# Reading a minibinder's interface, side chain by side chain

The target is a cyclic diguanosine monophosphate-binding protein from Oceanospirillales, possibly a single domain of it, and the binder is a helical minibinder of 91 residues.

Target sequence: MEDTRRFTRLPVTLNASLVFPDQTIDGEVHDLSLKGALMLCFSAAIPPDWRGHDGMLNLELNDGELALTMLVRIAHVEDHYTGLEFLEMGIDTISHLRRLVELNLGAEDVLQRELGMLWDNRN

Starting design: GELERREKIIKRGVEQYKKVGEEFLEAMRAAGIPEEEVEAAREELKKAAEEFVKNARQPGVTAKEAFVMSVKLMAPLLLGLRAAKQLAAAQ

Here is the predicted structure of the unmutated complex.
């Protein structure tokens, strides 16, 4: 029963930043689930030997009105794509993440994303 | 403008930090940590939040920089929360 693959694959395009003590890397999350995210890093690839290191992921929703902040671990790196495992977050953050993943699997949300209107130009 | 956005970020950061801070303190108690140490941890959380506010309000700090500071404030707290949960589970 997959369902649906939890969604697995919620294909998204969410502004994101990955924060380490000495640097911040901006990018976009392109796949999102309750267990992790796949992030395209814009300016620099994460070095492959950082696999297993922890950092902080911030996901921006609603033009910055809502930010989801969580502790993550770098699970894998291929070029500018970085797979992130979610390690810890506050209760408010997990509640929003669940809502984002579950509600954004609805048919209406899929249509809005395909039309390019999901978060910026909704009428 | 920019200063208003920065203040929103600071207030939200403190609010979220305090909420997660209470989760951490409760996880410490669930792990069997004595109340004296829980109170000491509460004081350290308070000092960290105060230092964050002071630093984020310095002249020249942008809203984006204040936001990054708030993320950095949260990092050790989430590491601590995870550790406390693991300790409680290991009994």
């Amino acid at each position: 029963m997959e369902d649906t693959r939890r969604f697995t694959r919620l294909p998204v395009t969410l502004n994101a930043s990955l924060v380490f003590p000495d640097q911040t890397i901006d990018g976009e999350v392109h796949d999102l689930s309750l267990k992790g995210a796949l992030m395209l890093c814009f300016s620099a690839a994460i070095p492959p030997d950082w696999r297993g290191h922890d950092g902080m992921l911030n996901l921006e929703l609603n033009d910055g009105e809502l930010a989801l902040t969580m502790l993550v671990r770098i699970a894998h790196v291929e070029d500018h794509y970085t797979g992130l495992e979610f390690l810890e977050m506050g209760i408010d953050t997990i509640s929003h993440l669940r809502r984002l993943v579950e509600l954004n699997l609805g048919a209406e949300d899929v249509l809005q994303r395909e039309l390019g209107m999901l978060w910026d130009n909704r009428n | 403008g920019e200063l208003e956005r920065r203040e929103k970020i600071i207030k939200r950061g403190v609010e979220q930090y305090k909420k997660v801070g209470e989760e951490f303190l409760e996880a410490m108690r669930a792990a069997g940590i004595p109340e004296e140490e829980v109170e000491a941890a509460r004081e350290e959380l308070k000092k960290a939040a105060e230092e964050f506010v002071k630093n984020a309000r310095q002249p020249g700090v942008t809203a984006k920089e204040a936001f990054v500071m708030s993320v950095k404030l949260m990092a050790p707290l989430l590491l601590g929360l995870r550790a406390a949960k693991q300790l409680a589970a290991a009994q």

Every structure here, and every gain, loss or tie, is a computed estimate and not a measurement.

The binder lays its third helix across the target's strands. Along it, Phe67, Val71, Lys72, Met74, Ala75, Leu78 and Leu79 cover a surface formed by the target's Val19, Met56, Asn58 and Leu71. Salt bridges flank this stretch, from the binder's Lys64 to the target's Asp26 and from its Lys85 to the target's Glu88. The binder's first helix reaches the target's Ile91 and Asp92 through Glu23 and Lys19.

## 1. Position 12

In predicted binding, is the arginine 12 to lysine variant an improvement or a regression? Neither; it performs on par with the starting design, which we keep.

Arg12, on the first helix, only grazes the target's Leu66, and lysine finds no lasting partner. The charge is preserved and there is little contact to lose.

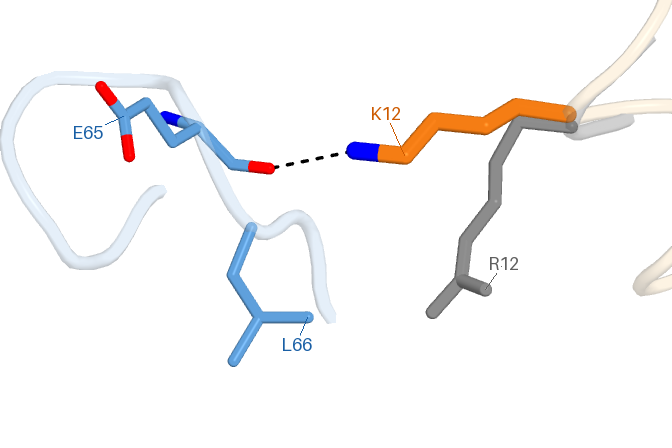
Arginine 12 to lysine near the target's Glu65 and Leu66, with the old side chain gray, the new one orange and target residues blue. Throughout, dashed lines are the polar contacts of just the one model drawn; the description keeps to bonds found in a majority of the models.

## 2. Position 85

Does lysine 85 to glutamate reduce the binder's predicted affinity? Yes, sharply, and we discard it.

Lys85 lies against the target's Glu88 and forms a salt bridge with it. The variant cannot be placed reliably on the target, probably because the mutation turns an attraction into repulsion between two carboxylates.

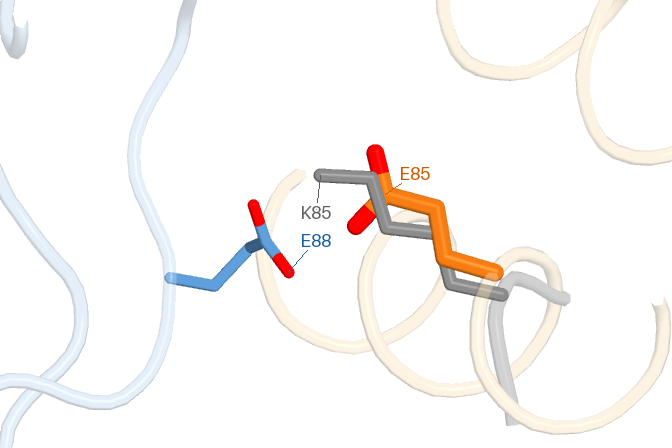
Lysine 85 to glutamate, overlaid on the earlier pose beside the target's Glu88.

## 3. Position 23

True or false: the glutamate 23 to leucine variant is predicted to bind less tightly than the starting design. True, and by a wide margin.

Glu23 rests against the target's Gly90 and Ile91 and hydrogen-bonds to the Ile91 backbone. With leucine, no dependable binding arrangement emerges. Exposed backbone NH groups at the start of a helix welcome an acceptor, which leucine's side chain cannot supply.

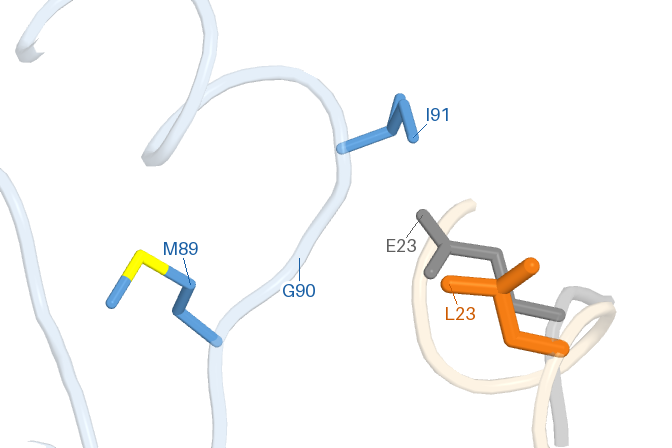
Glutamate 23 to leucine beside the target's Met89, Gly90 and Ile91.

## 4. Position 75

Does alanine 75 to phenylalanine move predicted binding forward or back? Forward, and this becomes the best design so far.

From the middle of the third helix, alanine reaches only the target's Met56. Phenylalanine keeps that contact and adds Pro21, Asp54, Gly55 and Leu71. The ring appears to cover surface that a methyl group leaves bare, including the room over a glycine.

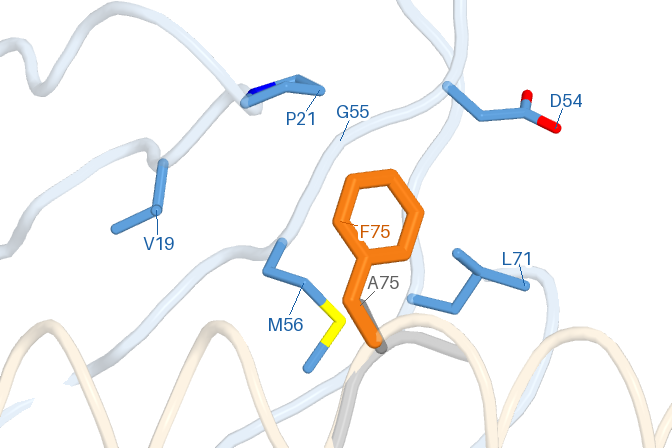
Alanine 75 to phenylalanine among the target's Val19, Pro21, Asp54, Gly55, Met56 and Leu71.

## 5. Position 82

Is arginine 82 to glutamate expected to weaken binding? Yes, severely, so arginine stays.

Arg82 lies along the target's Leu87 and Glu88, close to its Arg73. Removing that like-charge pairing might seem helpful, yet the variant has no trustworthy pose. Losing arginine's long contact surface and setting an acid beside Glu88 may both contribute.

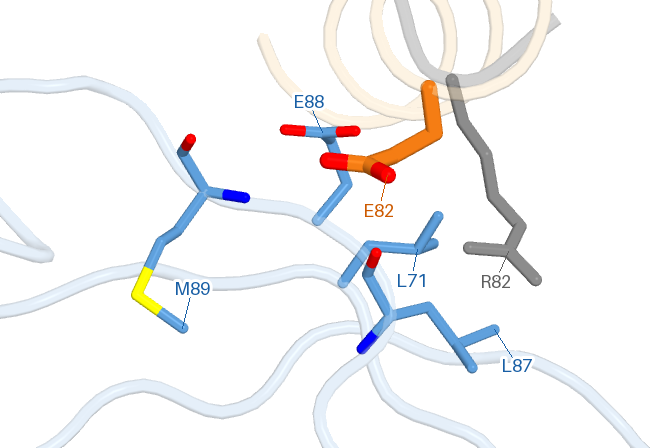
Arginine 82 to glutamate, overlaid on the earlier pose near the target's Leu71, Leu87, Glu88 and Met89.

## 6. Positions 16 and 75

True or false: glutamine 16 to glutamate, together with phenylalanine 75 to alanine, loosens predicted binding. True; the pair falls behind the best design so far.

Gln16 merely brushes the target's Asp92, and glutamate makes no steady contact. Ala75 retreats to Met56 alone, although the binder's Leu78 picks up the target's Glu88. Since variant 4 tests position 75 by itself, the missing ring is the likelier cause.

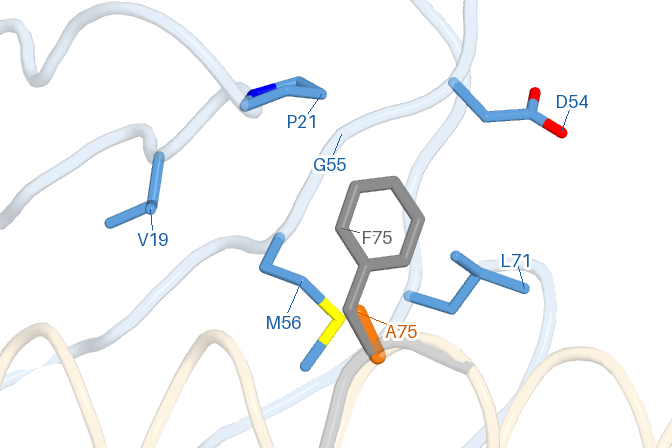
Phenylalanine 75 to alanine near the target's Pro21, Asp54, Gly55, Met56 and Leu71.

## 7. Position 81

Is leucine 81 to valine a predicted improvement or a regression? A regression, so we keep leucine.

Both side chains touch the target's Glu88, and the binder's Leu78 also reaches it in the variant, so the contacts do not explain the loss. Valine is shorter and less suited to a helix, which may matter.

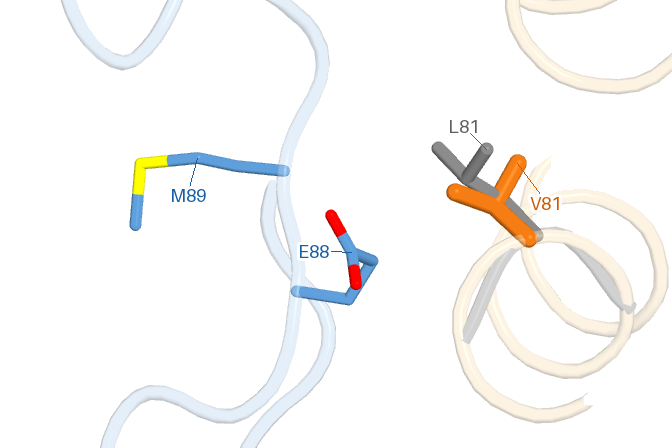
Leucine 81 to valine beside the target's Glu88 and Met89.

## 8. Position 78

Does leucine 78 to serine lower the computed affinity? Yes, drastically.

Leu78 nestles among the target's Met56, Met70, Leu71 and Met89. With serine, the model finds no convincing way to seat the binder. A small polar side chain presumably leaves this hydrophobic site unfilled while offering a hydroxyl that is costly to bury.

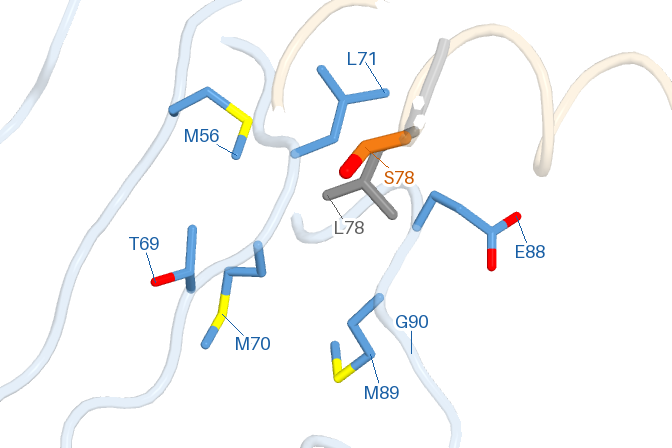
Leucine 78 to serine, overlaid on the earlier pose among the target's Met56, Met70, Leu71 and Met89.

## 9. Position 78

True or false: the leucine 78 to methionine variant is predicted to bind less tightly than the best design so far. False; binding is roughly equal, and leucine stays.

Methionine keeps the target's Met56, Leu71 and Met89, and trades Met70 for Glu88. A flexible hydrophobic side chain of similar size seems to fill the site about as well.

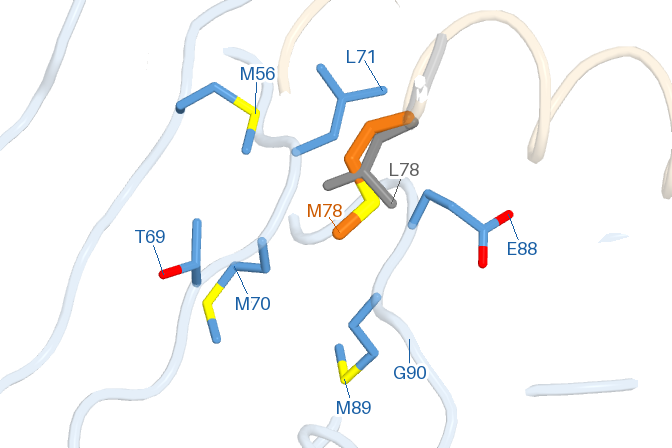
Leucine 78 to methionine among the target's Met56, Met70, Leu71, Glu88 and Met89.

## 10. Positions 79 and 87

Are leucine 79 to lysine and leucine 87 to lysine, taken together, a predicted gain or a loss? A gain, and both carry forward in the best design so far.

Lys79 touches the target's Leu71 just as leucine does, the binder's residue 87 has no steady contact either way, and its Met74 loses the target's Met56. These contacts do not account for the gain. Extra positive charge may suit the target's acidic surface, but neither mutation can be credited alone.

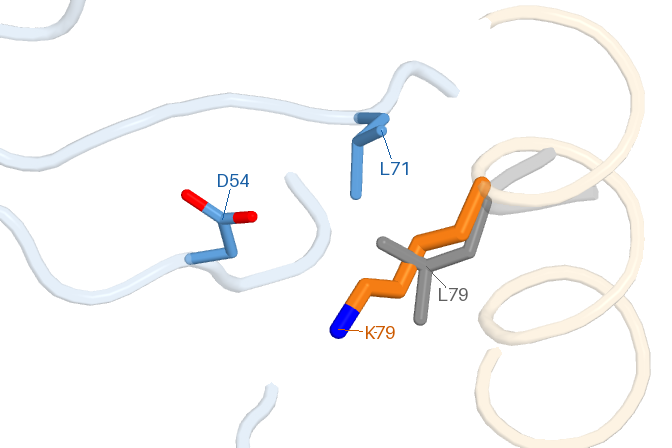
Leucine 79 to lysine near the target's Asp54 and Leu71.

## 11. Position 78

Does leucine 78 to alanine cost the binder predicted affinity? Yes, it does, and leucine remains.

Alanine holds on to the target's Met56 but loses Met70, Leu71 and Met89. The binder's Met74 regains Met56, evidently without making up the difference. Alongside serine and methionine, this suggests that the site needs both bulk and nonpolar character.

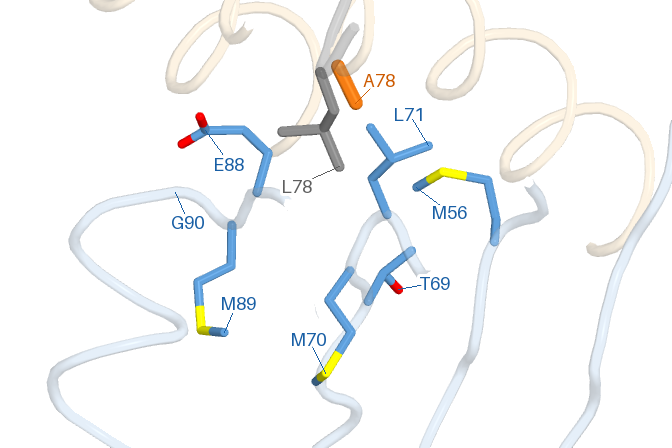
Leucine 78 to alanine among the target's Met56, Met70, Leu71 and Met89.

## 12. Position 72

True or false: lysine 72 to leucine weakens modelled binding. True, and greatly.

Lys72 runs its carbon chain along the target's Val19 and Pro21 and hydrogen-bonds to the Pro21 backbone. The variant yields no credible complex. Leucine offers nonpolar surface but lacks the reach and the amino group, which suggests that the backbone bond matters.

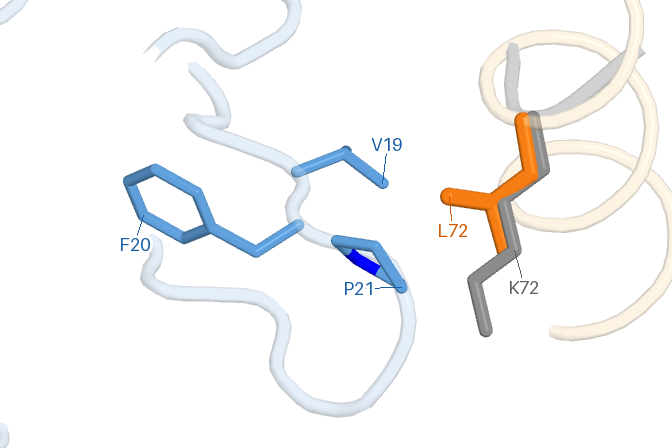
Lysine 72 to leucine, overlaid on the earlier pose beside the target's Val19, Phe20 and Pro21.

## 13. Position 82

Is arginine 82 to threonine a step up or down in predicted binding? A long step down.

Threonine hydrogen-bonds to the target's Glu88 but gives up arginine's close fit against Leu87 and Glu88. Elsewhere, the binder's Met74 touches the target's Met56 and its Lys79 forms a salt bridge with Asp54, without rescuing the variant. Since neutral threonine suffers as glutamate does, arginine's length or positive charge probably matters in itself.

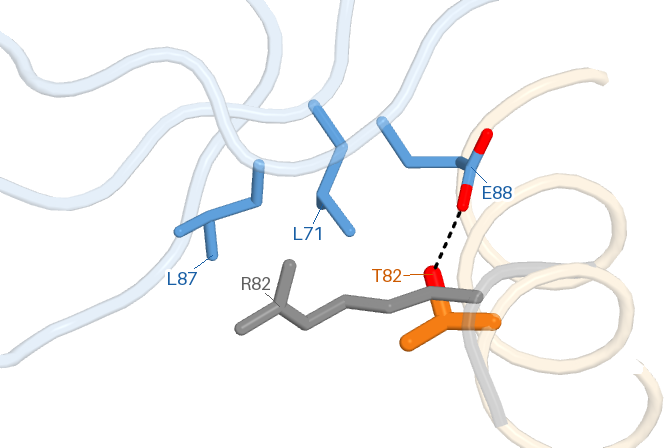
Arginine 82 to threonine near the target's Leu71, Leu87 and Glu88.

## 14. Position 75

Does phenylalanine 75 to glutamate reduce predicted affinity? Yes, by a great deal, so the ring stays.

Glutamate retains only the target's Met56, and the binder's Lys72 loses its bond to the Pro21 backbone. A carboxylate is likely a poor match for a largely nonpolar patch bordered by the target's Asp54.

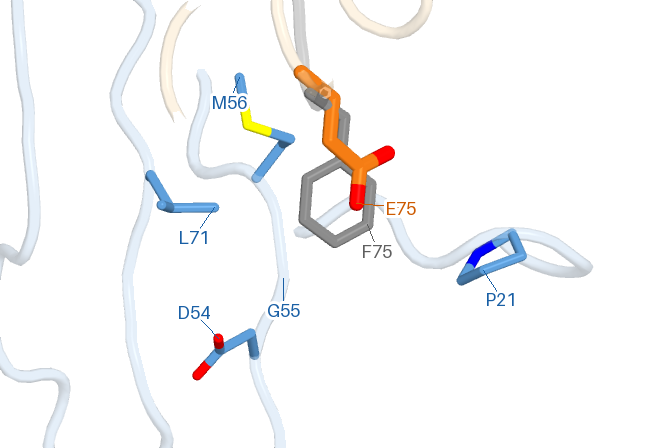
Phenylalanine 75 to glutamate among the target's Pro21, Asp54, Gly55, Met56 and Leu71.

## 15. Position 67

True or false: the phenylalanine 67 to glutamate variant is expected to bind less tightly. False; it is predicted to bind more tightly and becomes the best design so far.

Phenylalanine leans on the target's Asn58, whereas glutamate hydrogen-bonds to it, despite the nearby Glu60. The binder's Arg12 also gains a bond to the target's Gly64 backbone, Lys64 bonds to the target's Ser17, and Val71 reaches Asn58. A polar side chain may let this end of the helix settle better.

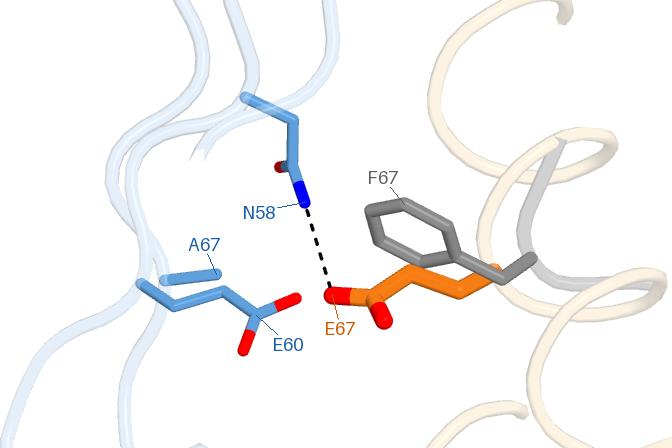
Phenylalanine 67 to glutamate near the target's Asn58, Glu60 and Ala67.

## 16. Positions 12 and 67

Do arginine 12 to methionine and glutamate 67 to arginine together improve predicted binding or set it back? Neither; they tie with the best design so far, which we keep.

Met12 gives up bonds to the backbone of the target's Gly64 and Glu65 and just skims Glu65. Arg67 loses the Asn58 bond and lightly touches the target's Asn58, Glu60, Gly64 and Ala67, while the binder's Lys64 lets go of Ser17. These bonds seem dispensable, though relief of the repulsion with Glu60 could mask their loss.

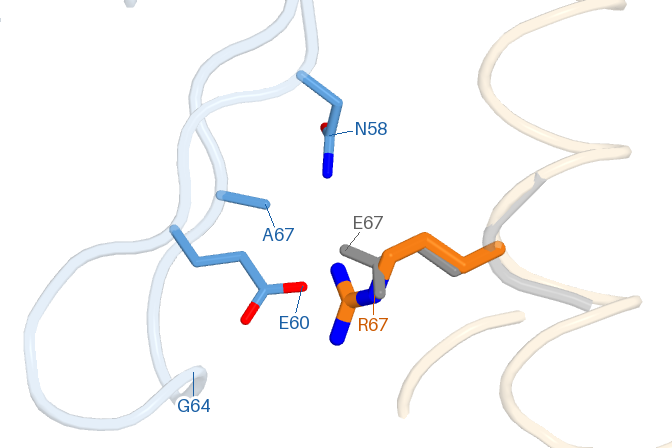
Glutamate 67 to arginine near the target's Asn58, Glu60, Gly64 and Ala67.

## 17. Positions 75 and 78

Does combining phenylalanine 75 to tyrosine with leucine 78 to methionine reduce computed affinity? No, it stays about level, and neither mutation is adopted.

Tyrosine keeps all of the ring's contacts and adds a hydrogen bond to the target's Asp54, which the binder's Lys79 also engages. Met78 loses the target's Met70 and Leu71, while the binder's Met74 picks up Met56. Both mutations preserve broad size and character, which probably explains the tie.

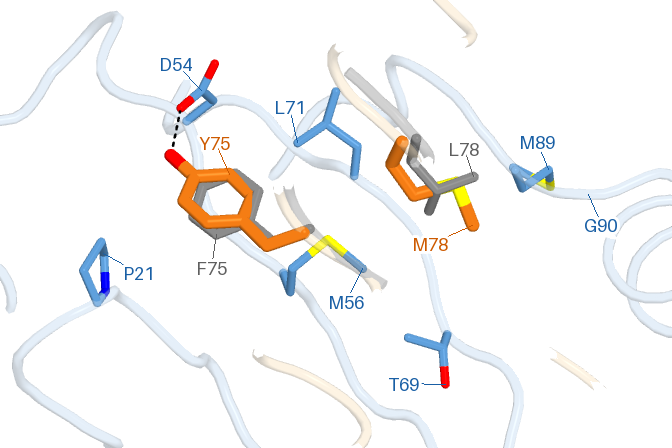
Phenylalanine 75 to tyrosine and leucine 78 to methionine near the target's Pro21, Asp54, Met56, Leu71 and Met89.

## 18. Position 71

True or false: valine 71 to tyrosine gives looser predicted binding. True, much looser.

Valine fits among the target's Val19, Met56, Asn58 and Thr69. Tyrosine loses Thr69 and hydrogen-bonds to Asn58. Some contacts appear elsewhere, but the binder's Glu67, Lys64 and Arg12 lose their respective bonds to Asn58, Ser17 and the Glu65 backbone. The ring may be too bulky here, shifting the binder on the target.

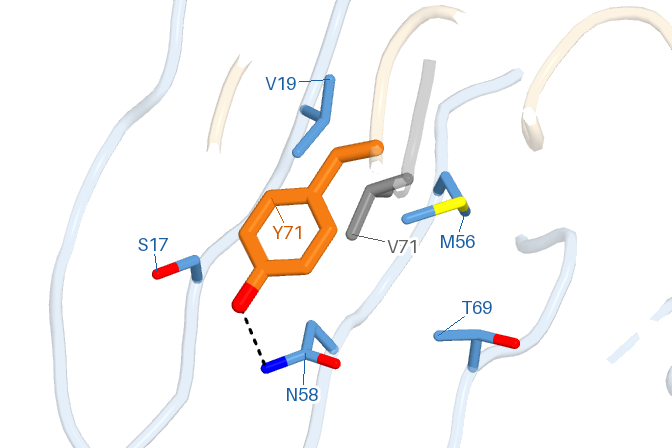
Valine 71 to tyrosine among the target's Ser17, Val19, Met56, Asn58 and Thr69.

## 19. Positions 78 and 81

Is leucine 78 to methionine, paired with leucine 81 to lysine, a predicted improvement or a regression? Neither; the best design so far stands.

Met78 keeps leucine's partners except the target's Met70. Lys81 adds a salt bridge to Glu88 and a hydrogen bond to the Met89 backbone, but the binder's Lys85 no longer lies snugly against Glu88. The two lysines may be sharing one partner for little net gain.

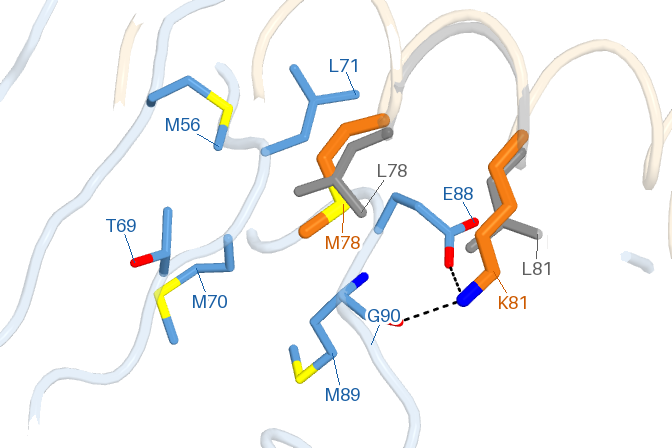
Leucine 78 to methionine and leucine 81 to lysine near the target's Met56, Leu71, Glu88 and Met89.

## What this target wants

The best design overall is variant 15, which carries alanine 75 to phenylalanine, leucine 79 to lysine, leucine 87 to lysine and phenylalanine 67 to glutamate. It is predicted to bind far better than the starting design, with a confidently modelled interface.

Final design: GELERREKIIKRGVEQYKKVGEEFLEAMRAAGIPEEEVEAAREELKKAAEEFVKNARQPGVTAKEAEVMSVKLMFPLLKGLRAAKQKAAAQ

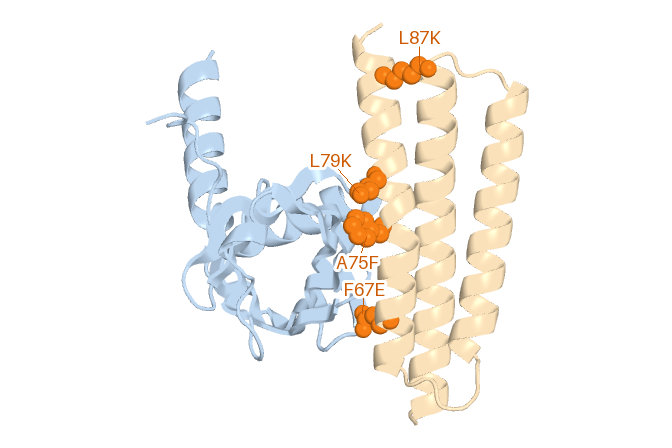
The whole final complex, with the target pale blue, the binder pale orange and the side chains that differ from the start as orange spheres.

The predictions favor a hydrophobic center on the binder's third helix, around the target's Met56 and Leu71. That means an aromatic ring at position 75, leucine or methionine at 78, and a compact side chain such as valine at 71.

Around this center they favor polar side chains with specific partners: Glu23 and Lys72 for the target's backbone at Ile91 and Pro21, and Arg82 and Lys85 for the region around its Glu88. Position 67 does better with glutamate than phenylalanine, and arginine is tolerated there in a double mutant. Lysines at 79 and 87 help as a pair, while position 12 appears forgiving.

The predictions count against acids at 75, 82 and 85, short side chains at 75, 78, 81 and 82, a bulky ring at 71, and leucine in place of the backbone-bonding residues at 23 and 72.